Side-chain recognition between a minibinder and selenocysteine synthase

The target is selenocysteine synthase from Enterococcus hirae.

Target sequence: MLSDKIENCLNRAQILAEKLKKIEQLEVSIEKDYSTVGGGTYPESLLPTYAVTVKSKQCHAEELQRRLRKGIVPVISRVKNERNYLDMRTIFEEELHQVFVSLEKIFCEEIT

Starting minibinder sequence: HEERTPNGYYKYFEKNGKHYLIMVRKNEYYGMVFPFVEHLGTGKIVAWFIYKKLSQFDEAIEKIKELAKKLQ

A model of the two together, with the target as the first chain:
């Protein structure tokens, strides 16, 4: 059911956000969002979701997006309001650990 | 505007002109309880935690209600 899917998005967001808070360089939040699949097709047909959002103290959102996309295991994000939005409708349970690893690696490799 | 079922708890409230939703639901797939408070005007989740046992449902309700009382 659609309501079960949105609740599961929020549950995965809570789990991922708990993992990401361990990365000291990141400011982490959760907020309701809408998927923009189809790029401006019809606003009322947008799919509700929840996103984990992150902001780095060390790099701009666009650069973080680029590094996430070009990593060994790519992570796709949207940039909005100077934050990277990780859309939980598209990030599934089995992927949560790898998302954490990808973000952790970016900051471990660039800090020193 | 408070409702409780065996698997869920819902409470709407207003504080300082802001509208909030408390939600606590059991999730059988994870075997966990997922309490949160959402600010309805912005969609932001302003408080949340996870309990790793479904038997903690009542405890989660009491804890999230305590956290909700501290909101501005």
């Amino acid at each position: 059911m659609l309501s079960d899917k949105i609740e599961n998005c929020l549950n995965r967001a809570q789990i991922l956000a708990e993992k990401l808070k361990k990365i000291e360089q990141l400011e982490v939040s959760i907020e309701k969002d809408y998927s923009t699949v189809g790029g401006g097709t019809y606003p009322e047909s947008l799919l509700p979701t929840y996103a984990v959002t992150v902001k780095s103290k060390q790099c701009h959102a666009e650069e973080l997006q680029r590094r996430l996309r070009k990593g060994i295991v790519p992570v796709i994000s949207r940039v909005k309001n100077e934050r990277n939005y990780l859309d939980m409708r598209t990030i599934f349970e089995e992927e949560l650990h790898q998302v954490f690893v990808s973000l952790e690696k970016i900051f471990c490799e660039e800090i020193t | 505007h408070e409702e409780r079922t065996p698997n869920g708890y819902y409470k709407y409230f207003e504080k300082n002109g802001k509208h909030y939703l408390i939600m606590v639901r059991k999730n059988e797939y994870y075997g966990m309880v997922f309490p949160f408070v959402e600010h309805l005007g912005t969609g932001k989740i302003v408080a949340w935690f996870i309990y790793k046992k479904l038997s903690q449902f009542d405890e989660a309700i009491e804890k999230i209600k305590e956290l909700a009382k501290k909101l501005q």

Every structure and binding outcome here comes from prediction, and none has been measured.

The first variant, F36N, replaces a phenylalanine on binder strand 4 that rests against target L10. The predicted effect on binding is strongly negative, and the starting design remains the running best. The variant has no reliable placement on the target. In this background, the loss of a nonpolar contact probably goes uncompensated.

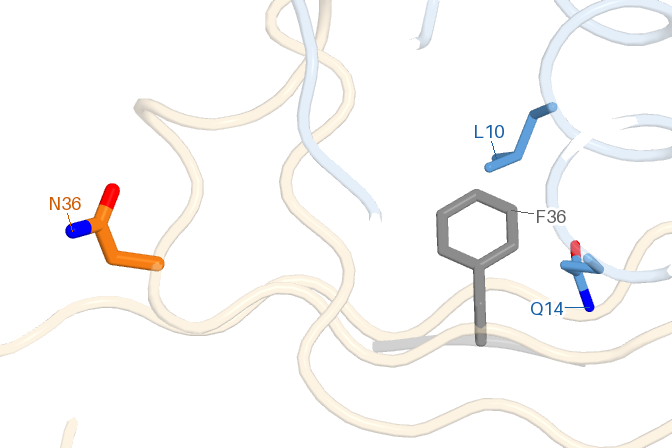
F36N overlaid on the earlier pose, with the old side chain gray, the new one orange, and target L10 and Q14 blue. These views use one predicted model apiece and draw its polar contacts as dashes; only those that persist from model to model count as bonds in the text.

I45Y+W48L alters binder I45, a loop residue touching target L10, I30 and Y50, and binder W48, which lies on strand 5 against target Q14, A17, K21 and I30. According to the structural model, the pair greatly decreases binding. No dependable pose emerges. Crowding at position 45, reduced coverage at position 48, or both could be responsible.

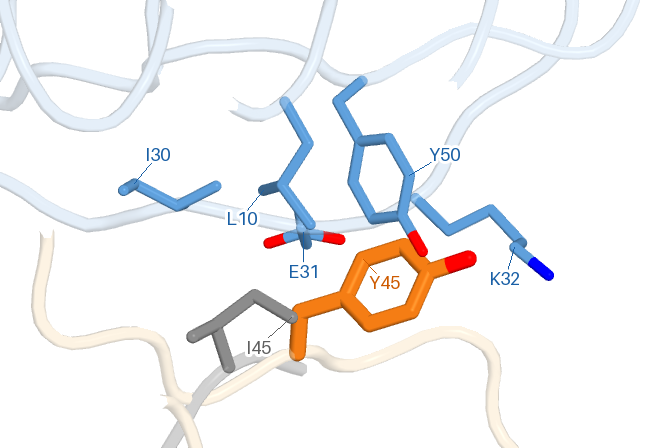
I45Y overlaid on the earlier pose, near target L10, I30, E31, K32 and Y50.

In M32R+I50K, the binder gives up a strand 4 methionine with no stable target contact and a strand 5 isoleucine that meets target Q14 and I15. The variant is predicted to be a severely compromised binder. Its position is unresolved, but a charge beside the nonpolar target I15 is a plausible cost, and the arginine may add another.

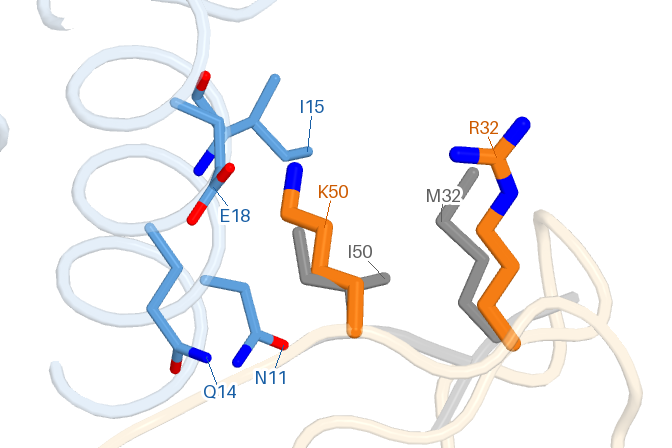
M32R+I50K overlaid on the earlier pose, near target N11, Q14, I15 and E18.

E38V removes a carboxylate on binder strand 4 that forms a salt bridge with target K32 and a hydrogen bond with target Y50. Relative to the running best, predicted binding deteriorates. The model cannot place the variant with confidence. A valine side chain can make neither interaction, which likely accounts for the decline.

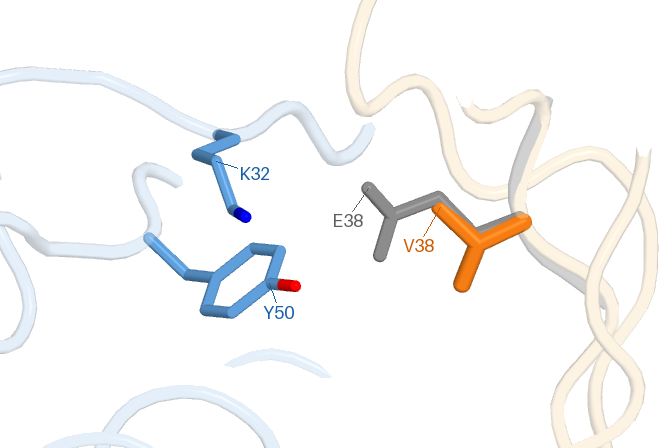
E38V overlaid on the earlier pose, near target K32 and Y50.

E28K+I50E reverses the charge of a binder loop residue with no lasting target contact and replaces the isoleucine lying against target Q14 and I15. The computed effect on binding is negative, and no reliable pose results. Both charges have now fared poorly at binder position 50, suggesting a need for a nonpolar side chain, although neither has been tested alone.

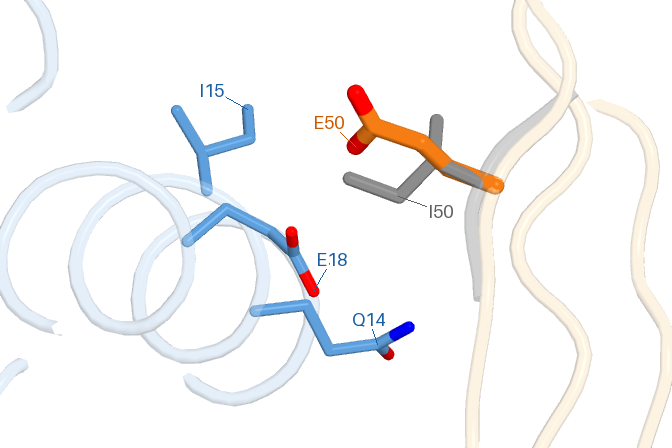
I50E overlaid on the earlier pose, near target Q14, I15 and E18.

I45Y is next made alone, at the binder isoleucine that sits among target L10, I30 and Y50 and shares a backbone hydrogen bond with that I30. According to the structural model, it sharply decreases binding. This substitution is thus enough to leave the pose undefined. The ring may be too large to fit while the two backbones stay paired.

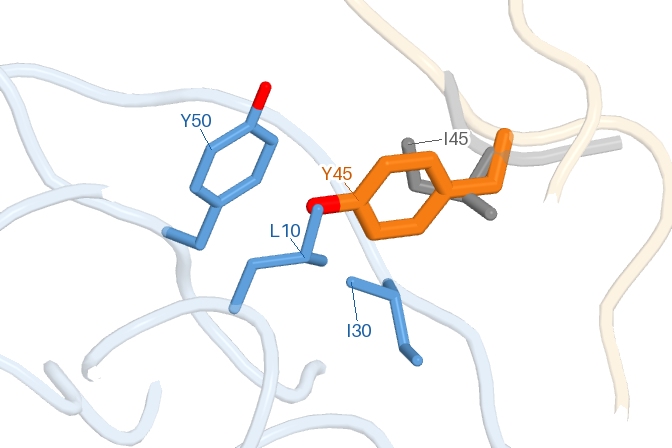
I45Y overlaid on the earlier pose, near target L10, I30 and Y50.

P35A replaces a proline on binder strand 4 that only grazes target Q14. The variant behaves as an improved binder in the prediction and becomes the running best. The backbone of binder A35 now hydrogen-bonds to target Q14. Binder W48 also reaches target S29, and the backbone of binder I50 bonds to target E18. Proline lacks an amide hydrogen and suits regular strands poorly, so alanine probably lets the sheet settle against the target helix.

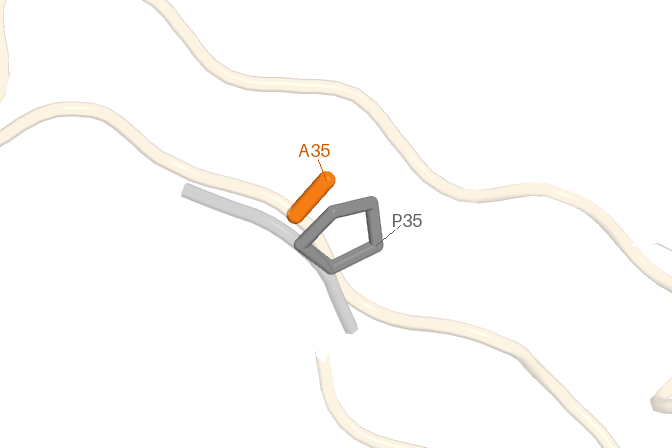
P35A, with no target residue near enough to be drawn.

Y30N+W48M removes two binder aromatics: loop residue Y30, which contacts target I15 and E93, and W48, which spans target Q14, A17, K21, S29 and I30. Relative to the running best, modelled binding deteriorates severely. No trustworthy pose remains. Lost ring surface is the likely cause, though the cost cannot be divided between the sites.

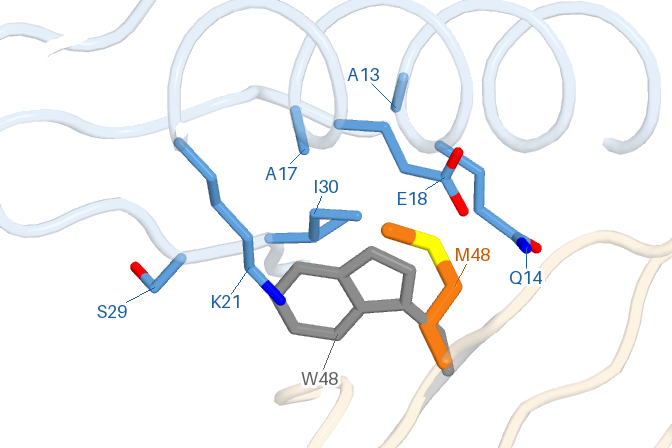
W48M overlaid on the earlier pose, among target residues including Q14, A17, K21 and I30.

I45W puts the largest side chain in place of the binder isoleucine nestled against target L10, I30 and Y50. The predicted effect on binding is strongly negative, and the placement is again uncertain. Together with I45Y, this suggests a site that selects by shape, accepting a compact branched group and excluding large rings.

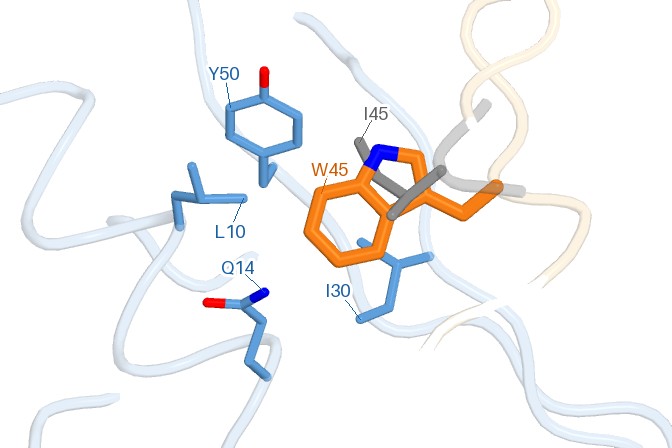
I45W with target L10, Q14, I30 and Y50.

Y30R+E38Q exchanges the binder tyrosine beside target I15 and E93 and neutralizes the glutamate that pairs with target K32 and Y50. The variant is modelled as a badly compromised binder, without a settled pose. Glutamine cannot keep the salt bridge, and arginine may cover target I15 less well than a ring does. Either loss could dominate.

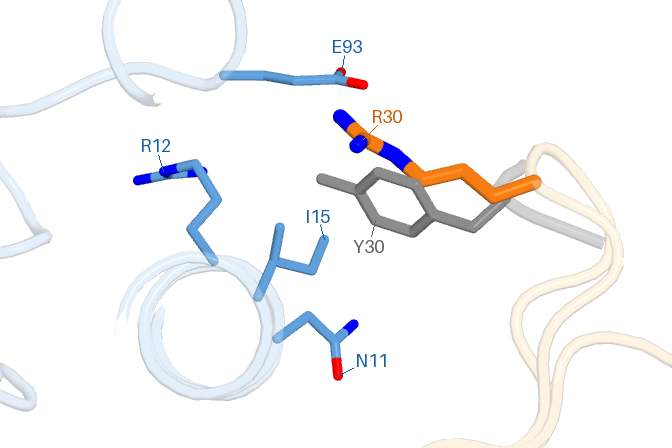
Y30R overlaid on the earlier pose, near target N11, R12, I15 and E93.

Y30W enlarges the binder ring that touches target I15 and E93. According to the structural model, it leaves binding essentially unaffected, and it is not carried forward. The tryptophan keeps both contacts, while binder N27 gains a hydrogen bond to target N11. This site appears to accept either aromatic residue without rewarding the extra size.

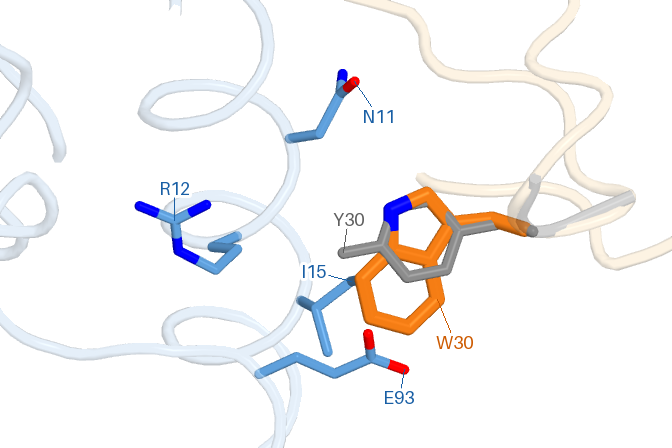
Y30W with target N11, R12, I15 and E93.

N27H+K44H changes two lightly engaged binder residues: N27 on strand 3 brushes target N11, and loop residue K44 brushes target I30 and E31. Relative to the running best, predicted binding deteriorates sharply. The variant cannot be reliably positioned, and such slight contacts do not explain so large a loss.

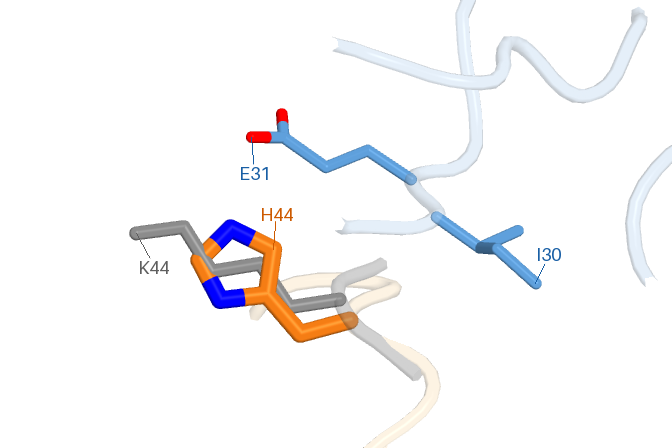
K44H with target I30 and E31.

F36N+F49S replaces two binder phenylalanines. F36 leans on target L10, while F49, on strand 5, bonds to target Q14 through its backbone. The predicted effect on binding is strongly positive, and the variant becomes the running best. Binder N36 hydrogen-bonds to target Q14, and S49 keeps the backbone bond. Binder R25 trades its salt bridge with target E7 for a hydrogen bond to target N11, and target E18 now bonds to binder W48 instead of the I50 backbone.

F36N alone is predicted to harm the starting design badly, so its value depends on context. P35A, F49S or both may position the asparagine to meet target Q14, but these variants do not separate the contributions.

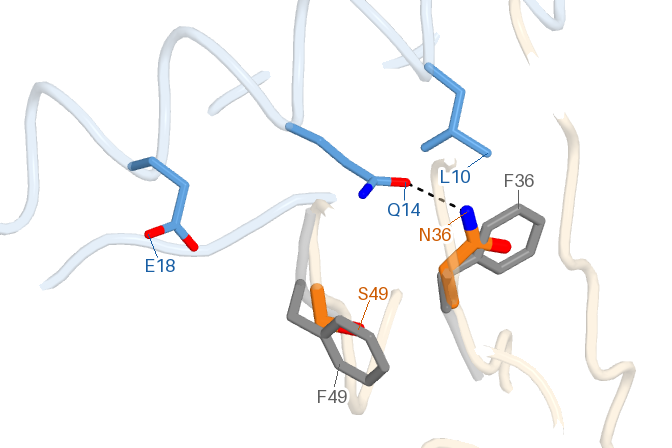
F36N+F49S with target L10, Q14 and E18.

N27D+Y29M alters binder N27, which skims target N8 and N11, and binder loop residue Y29, which touches and hydrogen-bonds to target E93. According to the structural model, the pair increases binding, and both substitutions are carried forward. Binder D27 hydrogen-bonds to target N11, whereas M29 has no persistent target contact. Binder R25 adds contact with target L10 and a hydrogen bond to target Q14. A better-connected polar network may outweigh the lost tyrosine contacts, though neither substitution can be credited alone.

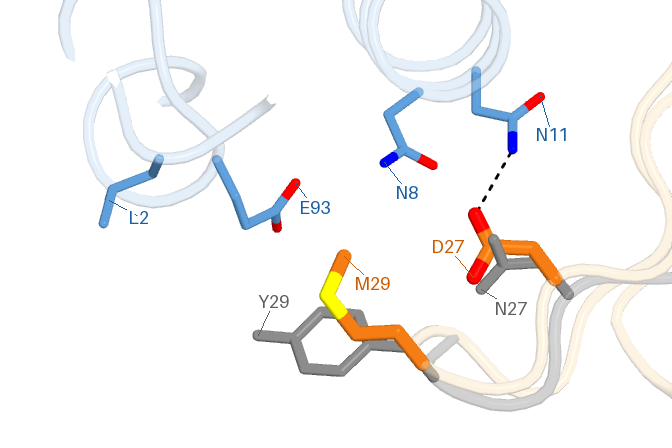
N27D+Y29M with target L2, N8, N11 and E93.

F34E+W48K introduces charges at binder F34, which lies on strand 4 over target N11, Q14 and I15, and at binder W48, which covers target Q14, A17, K21 and I30 and bonds to E18. The variant is predicted to be a far poorer binder, and it finds no dependable pose. Both sites probably lose packing and incur the cost of stripping water from a charged group.

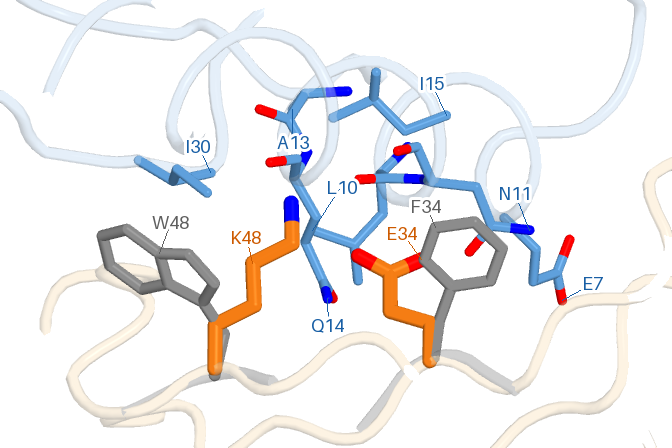
F34E+W48K overlaid on the earlier pose, among target residues including N11, Q14, I15 and I30.

M23R+W48Y changes a methionine on binder strand 3, in marginal contact with target L10 and Y50, along with the same tryptophan. Relative to the running best, predicted binding persists about unchanged, and neither substitution is kept. Binder R23 contacts target L10 and hydrogen-bonds to target Y50. Binder Y48 preserves the ring contacts and bonds to target K21 instead of E18. Binder I50 gains contact with target E18, while binder R25 loses its links to target L10 and Q14. Tyrosine seems a workable replacement in this pairing, with gains and losses roughly balanced.

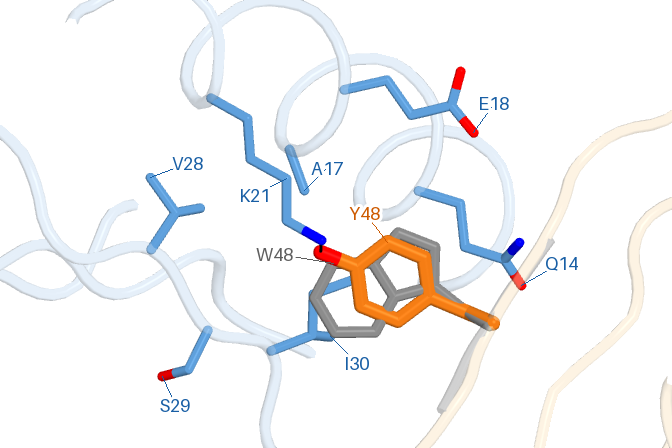
W48Y among target residues including Q14, A17, E18, K21 and I30.

R25E+F34K reverses the charge of binder R25, which lies along target E7 and L10 and bonds to target N11 and Q14, and removes the binder ring over target N11, Q14 and I15. The computed effect on binding is strongly negative, with no reliable placement. Glutamate may be repelled by target E7, and lysine is probably a poor substitute for a flat ring.

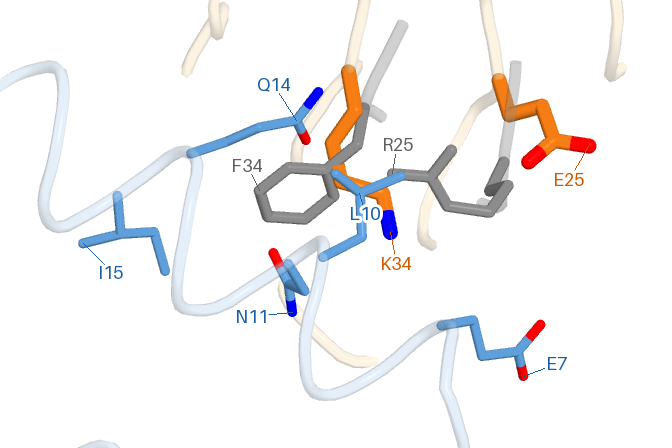
R25E+F34K with target E7, L10, N11, Q14 and I15.

K44Y+W48L replaces binder K44, at the fringe of target I30 and E31, and binder W48, with its broad contact and its bond to target E18. According to the structural model, the pair greatly decreases binding. The binder shifts, and neither new residue holds a steady contact with the target. Leucine may be too small to anchor strand 5, although a cost from K44Y cannot be excluded.

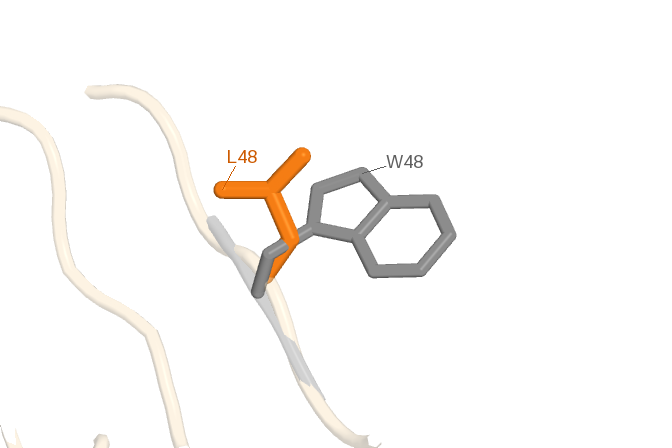
W48L with the old binder overlaid on the new pose and no target residue near enough to be drawn.

The best design overall is N27D+Y29M+P35A+F36N+F49S. It is predicted to bind far better than the starting design, and its interface is modelled with confidence.

Final sequence: HEERTPNGYYKYFEKNGKHYLIMVRKDEMYGMVFANVEHLGTGKIVAWSIYKKLSQFDEAIEKIKELAKKLQ

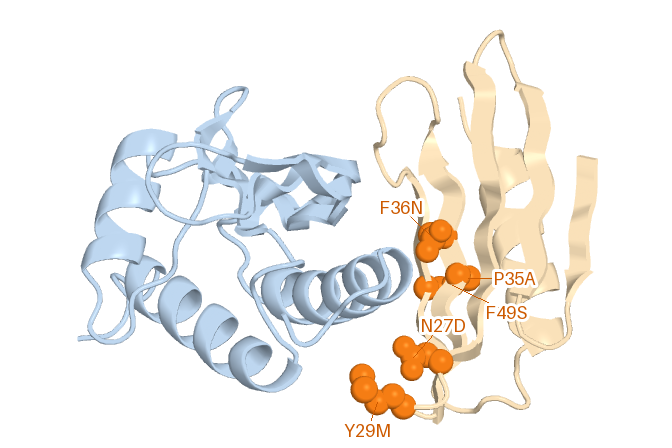
The final complex, with the target pale blue, the binder pale orange, and side chains that differ from the start as orange spheres.

The predictions favor a binder that surrounds target Q14 with hydrogen-bonding partners: the side chains of binder R25 and N36, and the backbone at positions 35 and 49. Alanine is preferred to proline at 35, and asparagine at 36 is supported only in company with A35 and S49. Binder R25 and D27 extend this network to target N11, while an acidic side chain at binder position 38 serves target K32 and Y50.

Around these polar contacts, the predictions favor well-fitted nonpolar groups. Binder F34, I50 and an aromatic residue at 30 cover target I15, and a broad ring at binder position 48 lies across target Q14, A17, K21 and I30. Binder position 45 favors a compact isoleucine, in a loop where the backbones of G43 and I45 pair with target K32 and I30. The changes to avoid are large rings at binder position 45, loss of the carboxylate at 38, charges at 34 or 50, charge reversal at 25, and nonaromatic residues at 30 or 48. The first two cautions draw on single substitutions, while the others come from paired changes and are less certain.